Side-chain replacements in a minibinder for a WxL domain-containing protein

The target, a WxL domain-containing protein from Latilactobacillus: MNKFIKIFTVSSATLLSVVSLAQATPTHADTPDSLKSSSTGTLNIEDGSVKLSQISNLNFGDVQYANTSIHKTLSENSAANPDAKVVVNDTTAAQKNWKITAHTESGTATLTINGQEILPKTDVDVFTKATDAPYNEQIININPDTTSIDLTDAQARNGVLNNAGQIVVNVNWTLSPVTTKAANFNL

The starting binder, 69 residues long: GIEDLTIPEIELLEAILDRQLDVNVDQFGAFSALGDDEERARRIAELAPERRAVRALAVRLGERKFKLQ

The predicted pose of the binder on its target:
């Protein structure tokens, strides 16, 4: 199953050139001014964009059905999940705050990512921009010890009986701008 | 208490809780579509702990059943 990647993009070409060059060549007509002249240099600079460049798929591996609930951390299968991470690239001049939210499409299993339980059908905040994030790239590691998948006994049984033992959780991710008002300081 | 339940009783309770978890998915879907931001947030905030409690009980029942086998 393919992960959905959302690109938060303000079109980098949204700045229509204001083609006002009326002030490009002022000249003055008296004699001292005729010995001096002026010219202009013009440069147009285009802004960048914000992108959710990568979200790692997570492989929790195999487990033997044992007629009970299942809890698996990502660390229990770490060799199959090298460098699990989320990558955001922000080449804009403004470097505004962003957040990443997620939800699952079903309740067939419960996914927790970096300690945040992912809810079915409703977005929860999972990642935010670091206060000291460098220009362009922020990499957020997925912590294998606080990332897990959980099934109740009934969910595990249903997976074996009805899905050939395969549990796939589809996660929808959204990168969104955050309006930074002082009122949100202690929330 | 849960230690007094027989395996058939545990399995009945697991089926009830599983049905409740399915209802919770539908409730999240309905509440997340509400237009009023404050009502939406309030409904979701009440529902999430309820779902977590239902899951926790279902997990405990499954663990108890495993020990009885």
């Amino acid at each position: 199953m393919n992960k959905f990647i959302k690109i938060f993009t303000v079109s980098s070409a949204t700045l229509l050139s204001v083609v006002s060059l009326a002030q490009a060549t002022p000249t003055h007509a008296d004699t001292p001014d005729s010995l001096k002249s002026s010219s202009t240099g013009t440069l147009n600079i285009e802004d960048g964009s914000v992108k959710l460049s990568q979200i790692s798929n997570l492989n929790f591996g195999d487990v033997q059905y044992a007629n009970t609930s299942i809890h698996k951390t990502l660390s229990e299968n770490s060799a199959a999940n090298p460098d699990a991470k989320v990558v955001v690239n922000d080449t804009t001049a403004a470097q505004k705050n962003w957040k990443i939210t997620a939800h699952t499409e079903s309740g067939t299993a419960t996914l927790t990512i970096n300690g945040q339980e992912i809810l079915p059908k409703t977005d929860v905040d999972v990642f935010t921009k670091a206060t000291d994030a460098p220009y362009n790239e922020q990499i957020i590691n997925i912590n294998p010890d606080t990332t897990s998948i959980d099934l109740t006994d009934a969910q595990a049984r249903n997976g074996v009986l009805n899905n050939a033992g395969q549990i796939v959780v589809n996660v929808n991710w959204t990168l969104s701008p955050v309006t930074t008002k002082a009122a949100n300081f202690n929330l | 208490g849960i230690e007094d339940l027989t395996i058939p009783e545990i399995e009945l309770l697991e089926a009830i809780l599983d049905r409740q978890l399915d209802v919770n998915v539908d409730q999240f879907g309905a509440f997340s579509a509400l237009g009023d931001d404050e009502e939406r947030a309030r409904r979701i905030a009440e529902l999430a702990p309820e779902r977590r409690a239902v899951r926790a009980l279902a997990v405990r029942l499954g663990e108890r059943k495993f020990k009885l086998q």

The binder's two helices lie across the target's Ala66–Ser69 and Glu117–Thr122 loops, strand residue Thr110, and a helical stretch around Asp153 and Arg157. All structures and outcomes here are computed predictions, with no binding measured. Each design alters the baseline, the best binder so far. Replaced residues always belong to the binder, and their contact partners to the target.

Problem 1. Phe31, in helix 1, has no consistent target contact, while Phe66, in helix 2, rests against target Ala66 and Thr68. What do Phe31Tyr and Phe66His do?

Solution. The pair is predicted to improve binding and becomes the baseline. His66 keeps both contacts and hydrogen-bonds to the backbone of target Ala66, which phenylalanine's ring cannot do. Tyr31 makes no lasting contact, so histidine is the likelier contributor, though it is not tested alone.

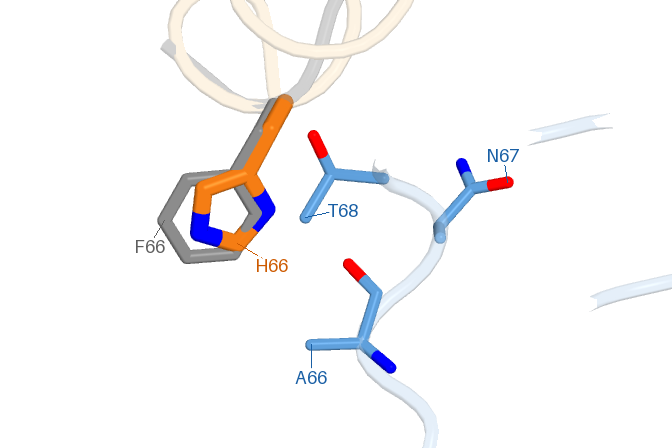
Phe66His beside target Ala66, Asn67 and Thr68, with the old side chain gray, the new one orange and target residues blue. Throughout, dashed lines are the polar contacts of just the one model drawn; the text counts only contacts that most of the models share.

Problem 2. In helix 2, Glu63 has a backbone hydrogen bond with target Thr68. Lys65 hydrogen-bonds to Asn67 and forms a salt bridge with Asp153, near the like-charged Arg157. How do Glu63Thr and Lys65Leu fare?

Solution. Predicted affinity is lower. Neither new residue holds a contact, and binder Glu14 and Gly62 lose interactions too. Leucine offers neither charge nor a side-chain hydrogen bond, a plausible handicap at this polar site.

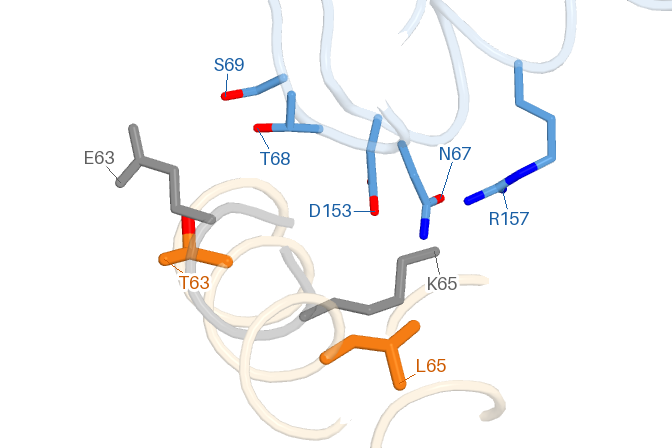
Lys65Leu and Glu63Thr with target Asn67, Thr68, Ser69, Asp153 and Arg157.

Problem 3. Glu14, in helix 1, touches the like-charged target Asp153 and pairs with Arg157. Glu63 bonds to Thr68. What follows from Glu14Met and Glu63Asp?

Solution. They are expected to reduce affinity. Met14 still touches Asp153 but cannot form the salt bridge. Asp63 hydrogen-bonds to Thr68 and Ser69, while binder Gly62 loses its backbone bond to Thr68. The new bonds apparently fail to compensate.

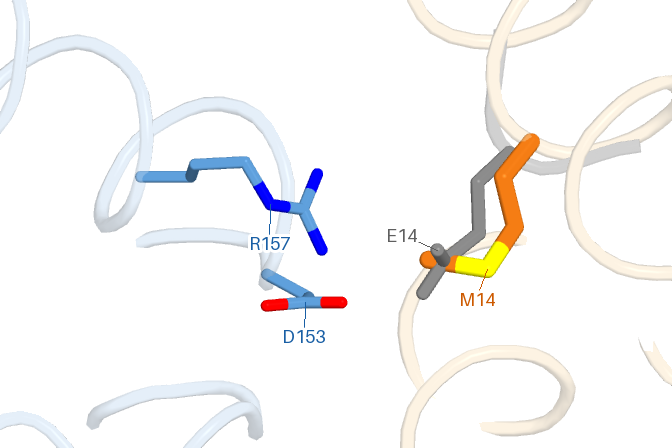
Glu14Met near target Asp153 and Arg157.

Problem 4. In helix 2, Ala58 sits against target Thr152, and Gly62 makes a backbone hydrogen bond with Thr68. What is the effect of Ala58Leu and Gly62Arg?

Solution. This design is predicted to impair binding severely, and it cannot be placed reliably on the target. Both replacements add bulk where the helix runs close to the surface, so crowding is a reasonable guess.

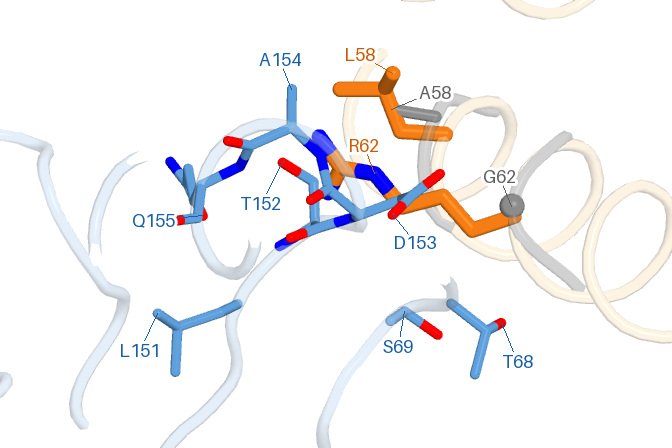
Gly62Arg and Ala58Leu laid onto the baseline's pose, near target Thr68, Ser69 and Leu151–Gln155.

Problem 5. Phe28, in helix 1, lies against target Leu119, Pro120 and Thr122, and Ile44, in helix 2, also meets Thr122. How do Phe28Tyr and Ile44Leu affect binding?

Solution. Predicted affinity is much lower, and no dependable binding arrangement emerges. An added hydroxyl or a shifted branch may upset closely fitted nonpolar packing, but their effects cannot be separated.

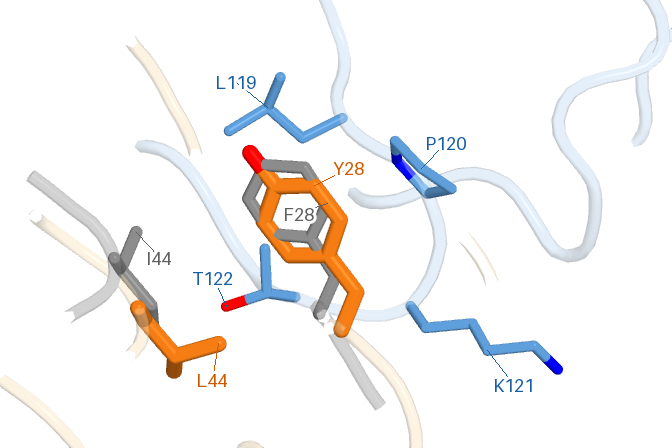
Phe28Tyr and Ile44Leu beside target Leu119, Pro120, Lys121 and Thr122.

Problem 6. Arg55, in helix 2, touches and hydrogen-bonds to target Thr110 and forms a salt bridge with Glu117. Lys65 links Asn67 and Asp153. What happens with Arg55Phe and Lys65Leu?

Solution. The combination is predicted to be strongly deleterious. Phe55 lies against Thr110, Asp150, Leu151 and Thr152, while Leu65 only grazes Asp153. Both positions give up their salt bridges and hydrogen bonds, and wider nonpolar contact seems a poor substitute.

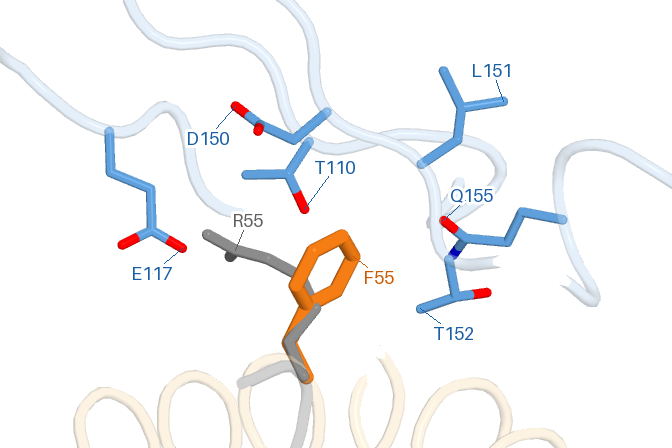
Arg55Phe among target Thr110, Glu117, Asp150, Leu151, Thr152 and Gln155.

Problem 7. Lys65 bonds to target Asn67 and Asp153, and His66 touches target Ala66 and Thr68, hydrogen-bonding to the Ala66 backbone. What do Lys65Tyr and His66Arg bring?

Solution. The expected result is reduced affinity. Tyr65 merely leans on Asn67, and Arg66 on Thr68. Losing both positions' polar links probably loosens this end of helix 2.

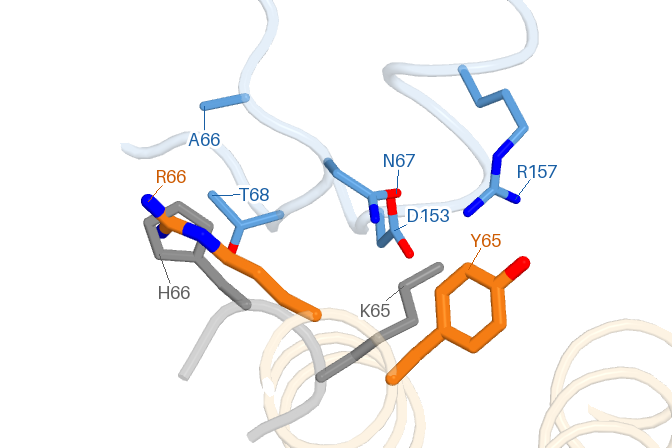
Lys65Tyr and His66Arg with target Ala66, Asn67, Thr68, Asp153 and Arg157.

Problem 8. Glu14 touches target Asp153 and pairs with Arg157, and Glu63 has its backbone bond with Thr68. How does a design with Glu14Asp and Glu63Lys compare?

Solution. Its predicted affinity is far lower. The shorter Asp14 loses the salt bridge yet stays near the negative Asp153, and Lys63 only brushes Thr68 and Ser69. Repulsion left without an offsetting attraction may be part of the cost.

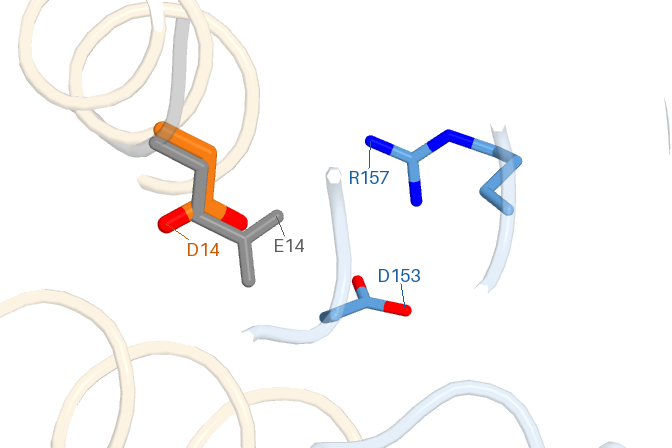
Glu14Asp near target Asp153 and Arg157.

Problem 9. Asp18, in helix 1, touches target Ala154, and Ala58 touches Thr152. What comes of Asp18Asn and Ala58Met?

Solution. They are expected to reduce affinity sharply, leaving the binder's position uncertain. As in design 4, a larger residue at 58 may lack room, although removing the charge at 18 could also matter.

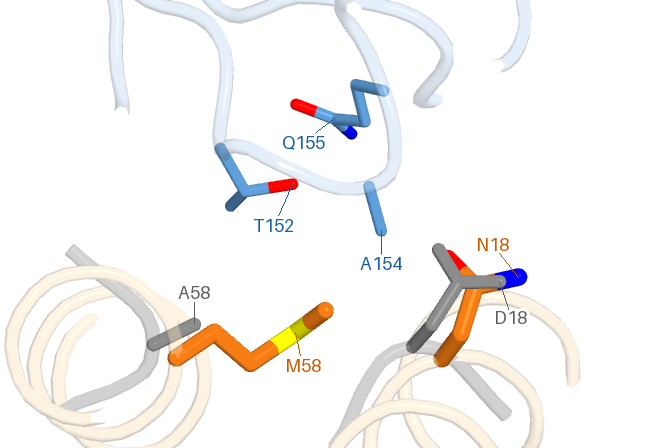
Ala58Met and Asp18Asn with target Thr152, Ala154 and Gln155.

Problem 10. Glu14 sits by target Asp153 and Arg157. Ser32, also in helix 1, hydrogen-bonds to Thr122 and the Lys121 backbone. What do Glu14Arg and Ser32Thr do?

Solution. The design is predicted to impair binding greatly. Thr32 keeps serine's bonds, while Arg14 pairs with Asp153 but approaches the positive Arg157. Binder Asp18, Ala58 and Gly62 lose contacts, suggesting that the new salt bridge comes at the expense of the surrounding fit.

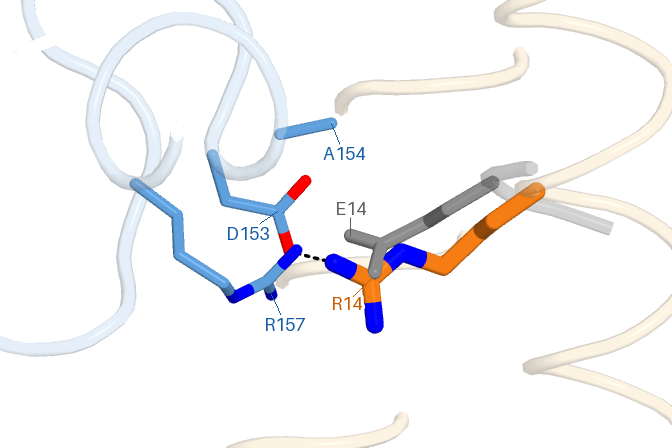
Glu14Arg beside target Asp153, Ala154 and Arg157.

Problem 11. Ile44 rests on target Thr122, and Lys65 bonds to Asn67 and Asp153. What is the outcome of Ile44Thr and Lys65Tyr?

Solution. Predicted affinity falls. The smaller Thr44 scarcely reaches Thr122, and Tyr65 again touches Asn67 without lysine's bonds. Thinner packing and lost polar links could each contribute.

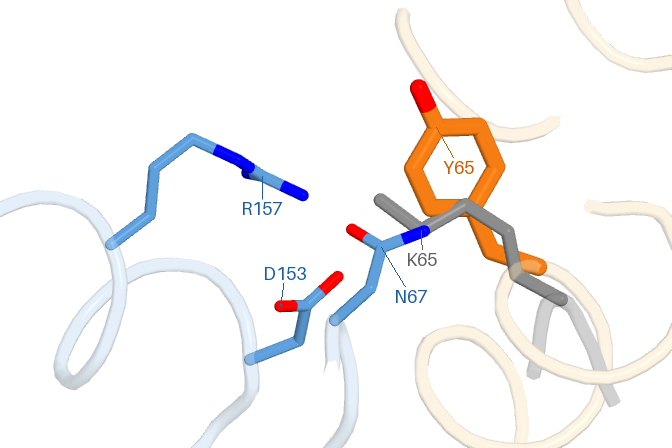
Lys65Tyr with target Asn67, Asp153 and Arg157.

Problem 12. Asp18 touches target Ala154, and Arg52, in helix 2, forms a salt bridge with Glu117. How do Asp18Phe and Arg52Lys fare?

Solution. They are predicted to be deleterious. Phe18 spreads over Ala154, Gln155 and Asn158, and Lys52 keeps the salt bridge, though binder Glu63 loses its bond to Thr68. These contacts do not clearly explain the result.

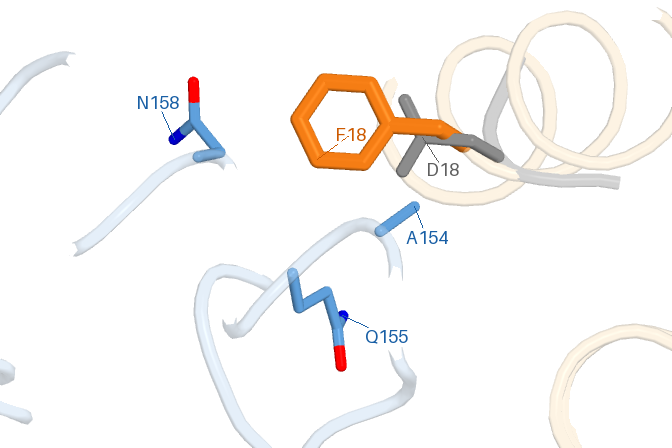
Asp18Phe beside target Ala154, Gln155 and Asn158.

Problem 13. Lys65 engages target Asn67 and Asp153, while His66 bonds to the backbone of target Ala66 and touches Thr68. What about Lys65His and His66Gln?

Solution. The pair is predicted to be roughly neutral, and the baseline stays. His65 hydrogen-bonds to Asn67 and Asp153, and Gln66 keeps the Ala66 backbone bond and the Thr68 contact. Preserving these polar links seems to matter more than the exact residue.

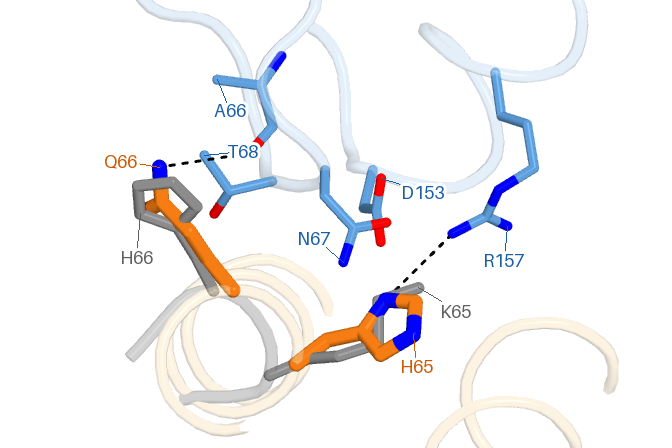
Lys65His and His66Gln with target Ala66, Asn67, Thr68, Asp153 and Arg157.

Problem 14. Glu14 touches target Asp153 and pairs with Arg157, and Gly62 bonds through its backbone to Thr68. What follows from Glu14Arg and Gly62Asp?

Solution. Affinity is expected to drop. Arg14 only skims Thr152, Asp153 and Ala154. Asp62 keeps the Thr68 bond, touches Ser69 and hydrogen-bonds to the Asp153 backbone, but brings like charges together. Binder Asp18, Ala58 and Glu63 lose contacts, perhaps because the helices shift to accommodate the replacements.

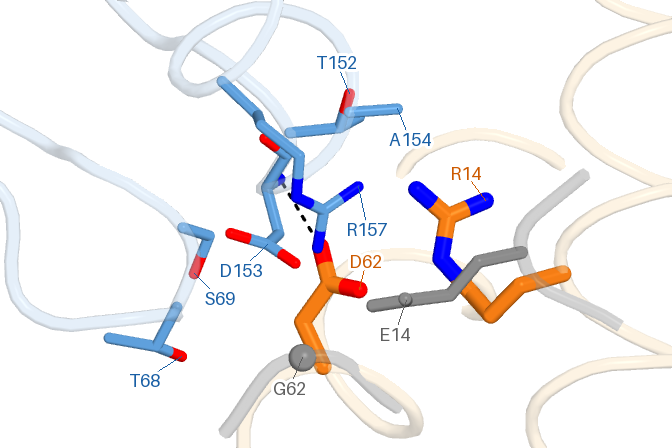
Gly62Asp and Glu14Arg with target Thr68, Ser69, Thr152, Asp153, Ala154 and Arg157.

Problem 15. Val59, in helix 2, lies against target Ser69, and Glu63 bonds to Thr68. What is the effect of Val59Gly and Glu63Lys?

Solution. The replacements are predicted to impair binding heavily, and no trustworthy pose results. Glycine removes the side chain that meets Ser69 and tends to destabilize helices. Lys63, shared with design 8, may also contribute.

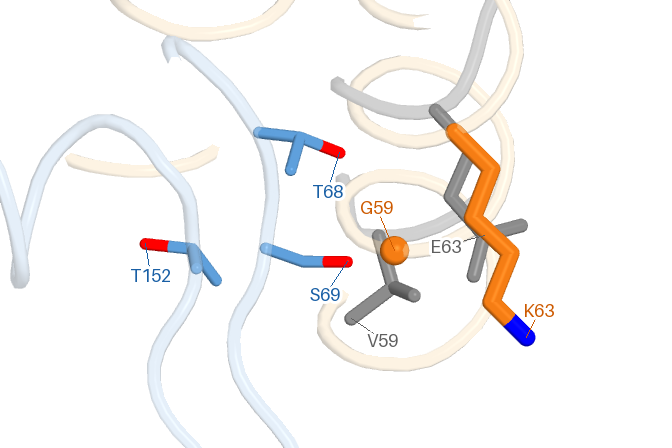
Glu63Lys and Val59Gly near target Thr68, Ser69 and Thr152.

Problem 16. Glu14 meets target Asp153 and Arg157, and Val59 meets Ser69. How do Glu14Arg and Val59Ser compare with the baseline?

Solution. Predicted affinity is much lower, and the binder's placement is again unresolved. Serine, like glycine, lacks valine's nonpolar bulk, but Arg14 also appears in other designs with lower predicted affinity, so either could be responsible.

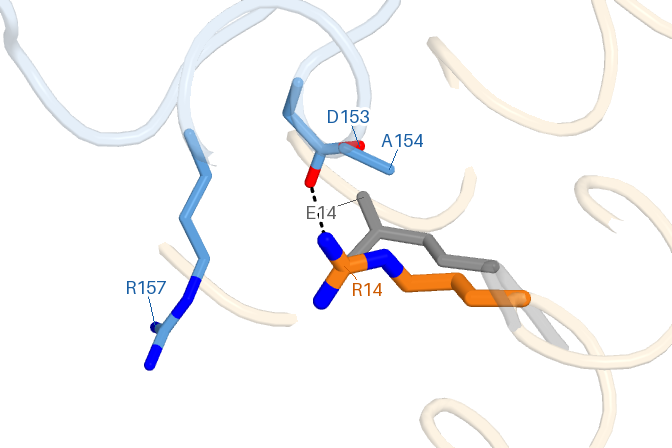
Glu14Arg with target Asp153, Ala154 and Arg157.

Problem 17. Arg51, in helix 2, touches target Pro120, and Lys65 bonds to Asn67 and Asp153. What do Arg51Trp and Lys65Arg do?

Solution. They are expected to enhance affinity greatly, and this design becomes the baseline. Trp51 covers Thr110, Glu117, Leu119 and Pro120, its broad ring plausibly burying more of this partly nonpolar patch. Arg65 retains lysine's interactions and adds a hydrogen bond to the Asn67 backbone. Binder Arg52 gains packing against Glu117, while Glu14 loses its packing and salt bridge and Ala58 leaves Thr152, so those contacts appear dispensable here. Neither replacement is tested alone.

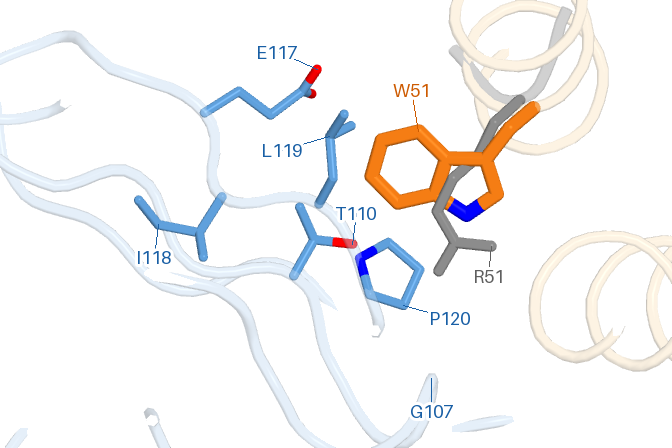
Arg51Trp among target Gly107, Thr110 and Glu117–Pro120.

The best design overall carries Phe31Tyr, Arg51Trp, Lys65Arg and Phe66His. Its interface is modelled with confidence, and its predicted affinity is far above that of the start.

Its sequence: GIEDLTIPEIELLEAILDRQLDVNVDQFGAYSALGDDEERARRIAELAPEWRAVRALAVRLGERRHKLQ

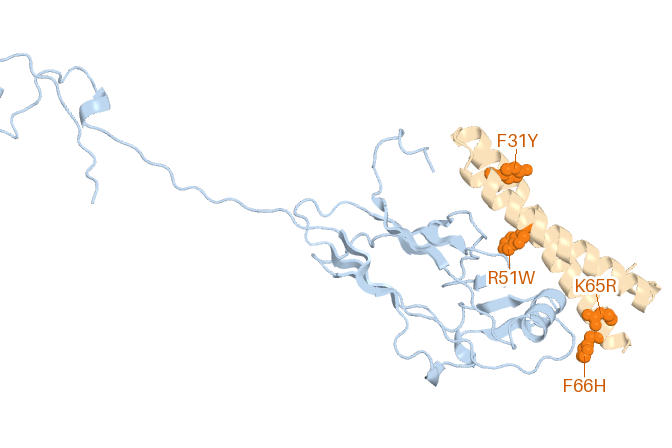
The final complex, with the target pale blue, the binder pale orange and side chains that differ from the start as orange spheres.

For this target, the predictions favor nonpolar cover over the Leu119–Thr122 stretch, supplied by binder Val25, Phe28, Ile44, Ala48 and a large aromatic residue at 51. Beside it, binder Ser32 hydrogen-bonds to the loop, and positive side chains at 52 and 55 pair with target Glu117. They also favor a hydrogen-bond donor at binder 65 that reaches both target Asn67 and Asp153, arginine in the best design, and one at 66, such as histidine or glutamine, for the target Ala66 backbone.

Because every design pairs two replacements, the cautions are inferences. The predictions favor keeping binder 58 and 62 small and retaining Glu14, Asp18, Val59 and Glu63. They discourage leucine or tyrosine at 65, phenylalanine at 55, and even modest changes to the Phe28 and Ile44 pair. Added contacts appear most useful when the polar links at binder 55, 65 and 66 survive.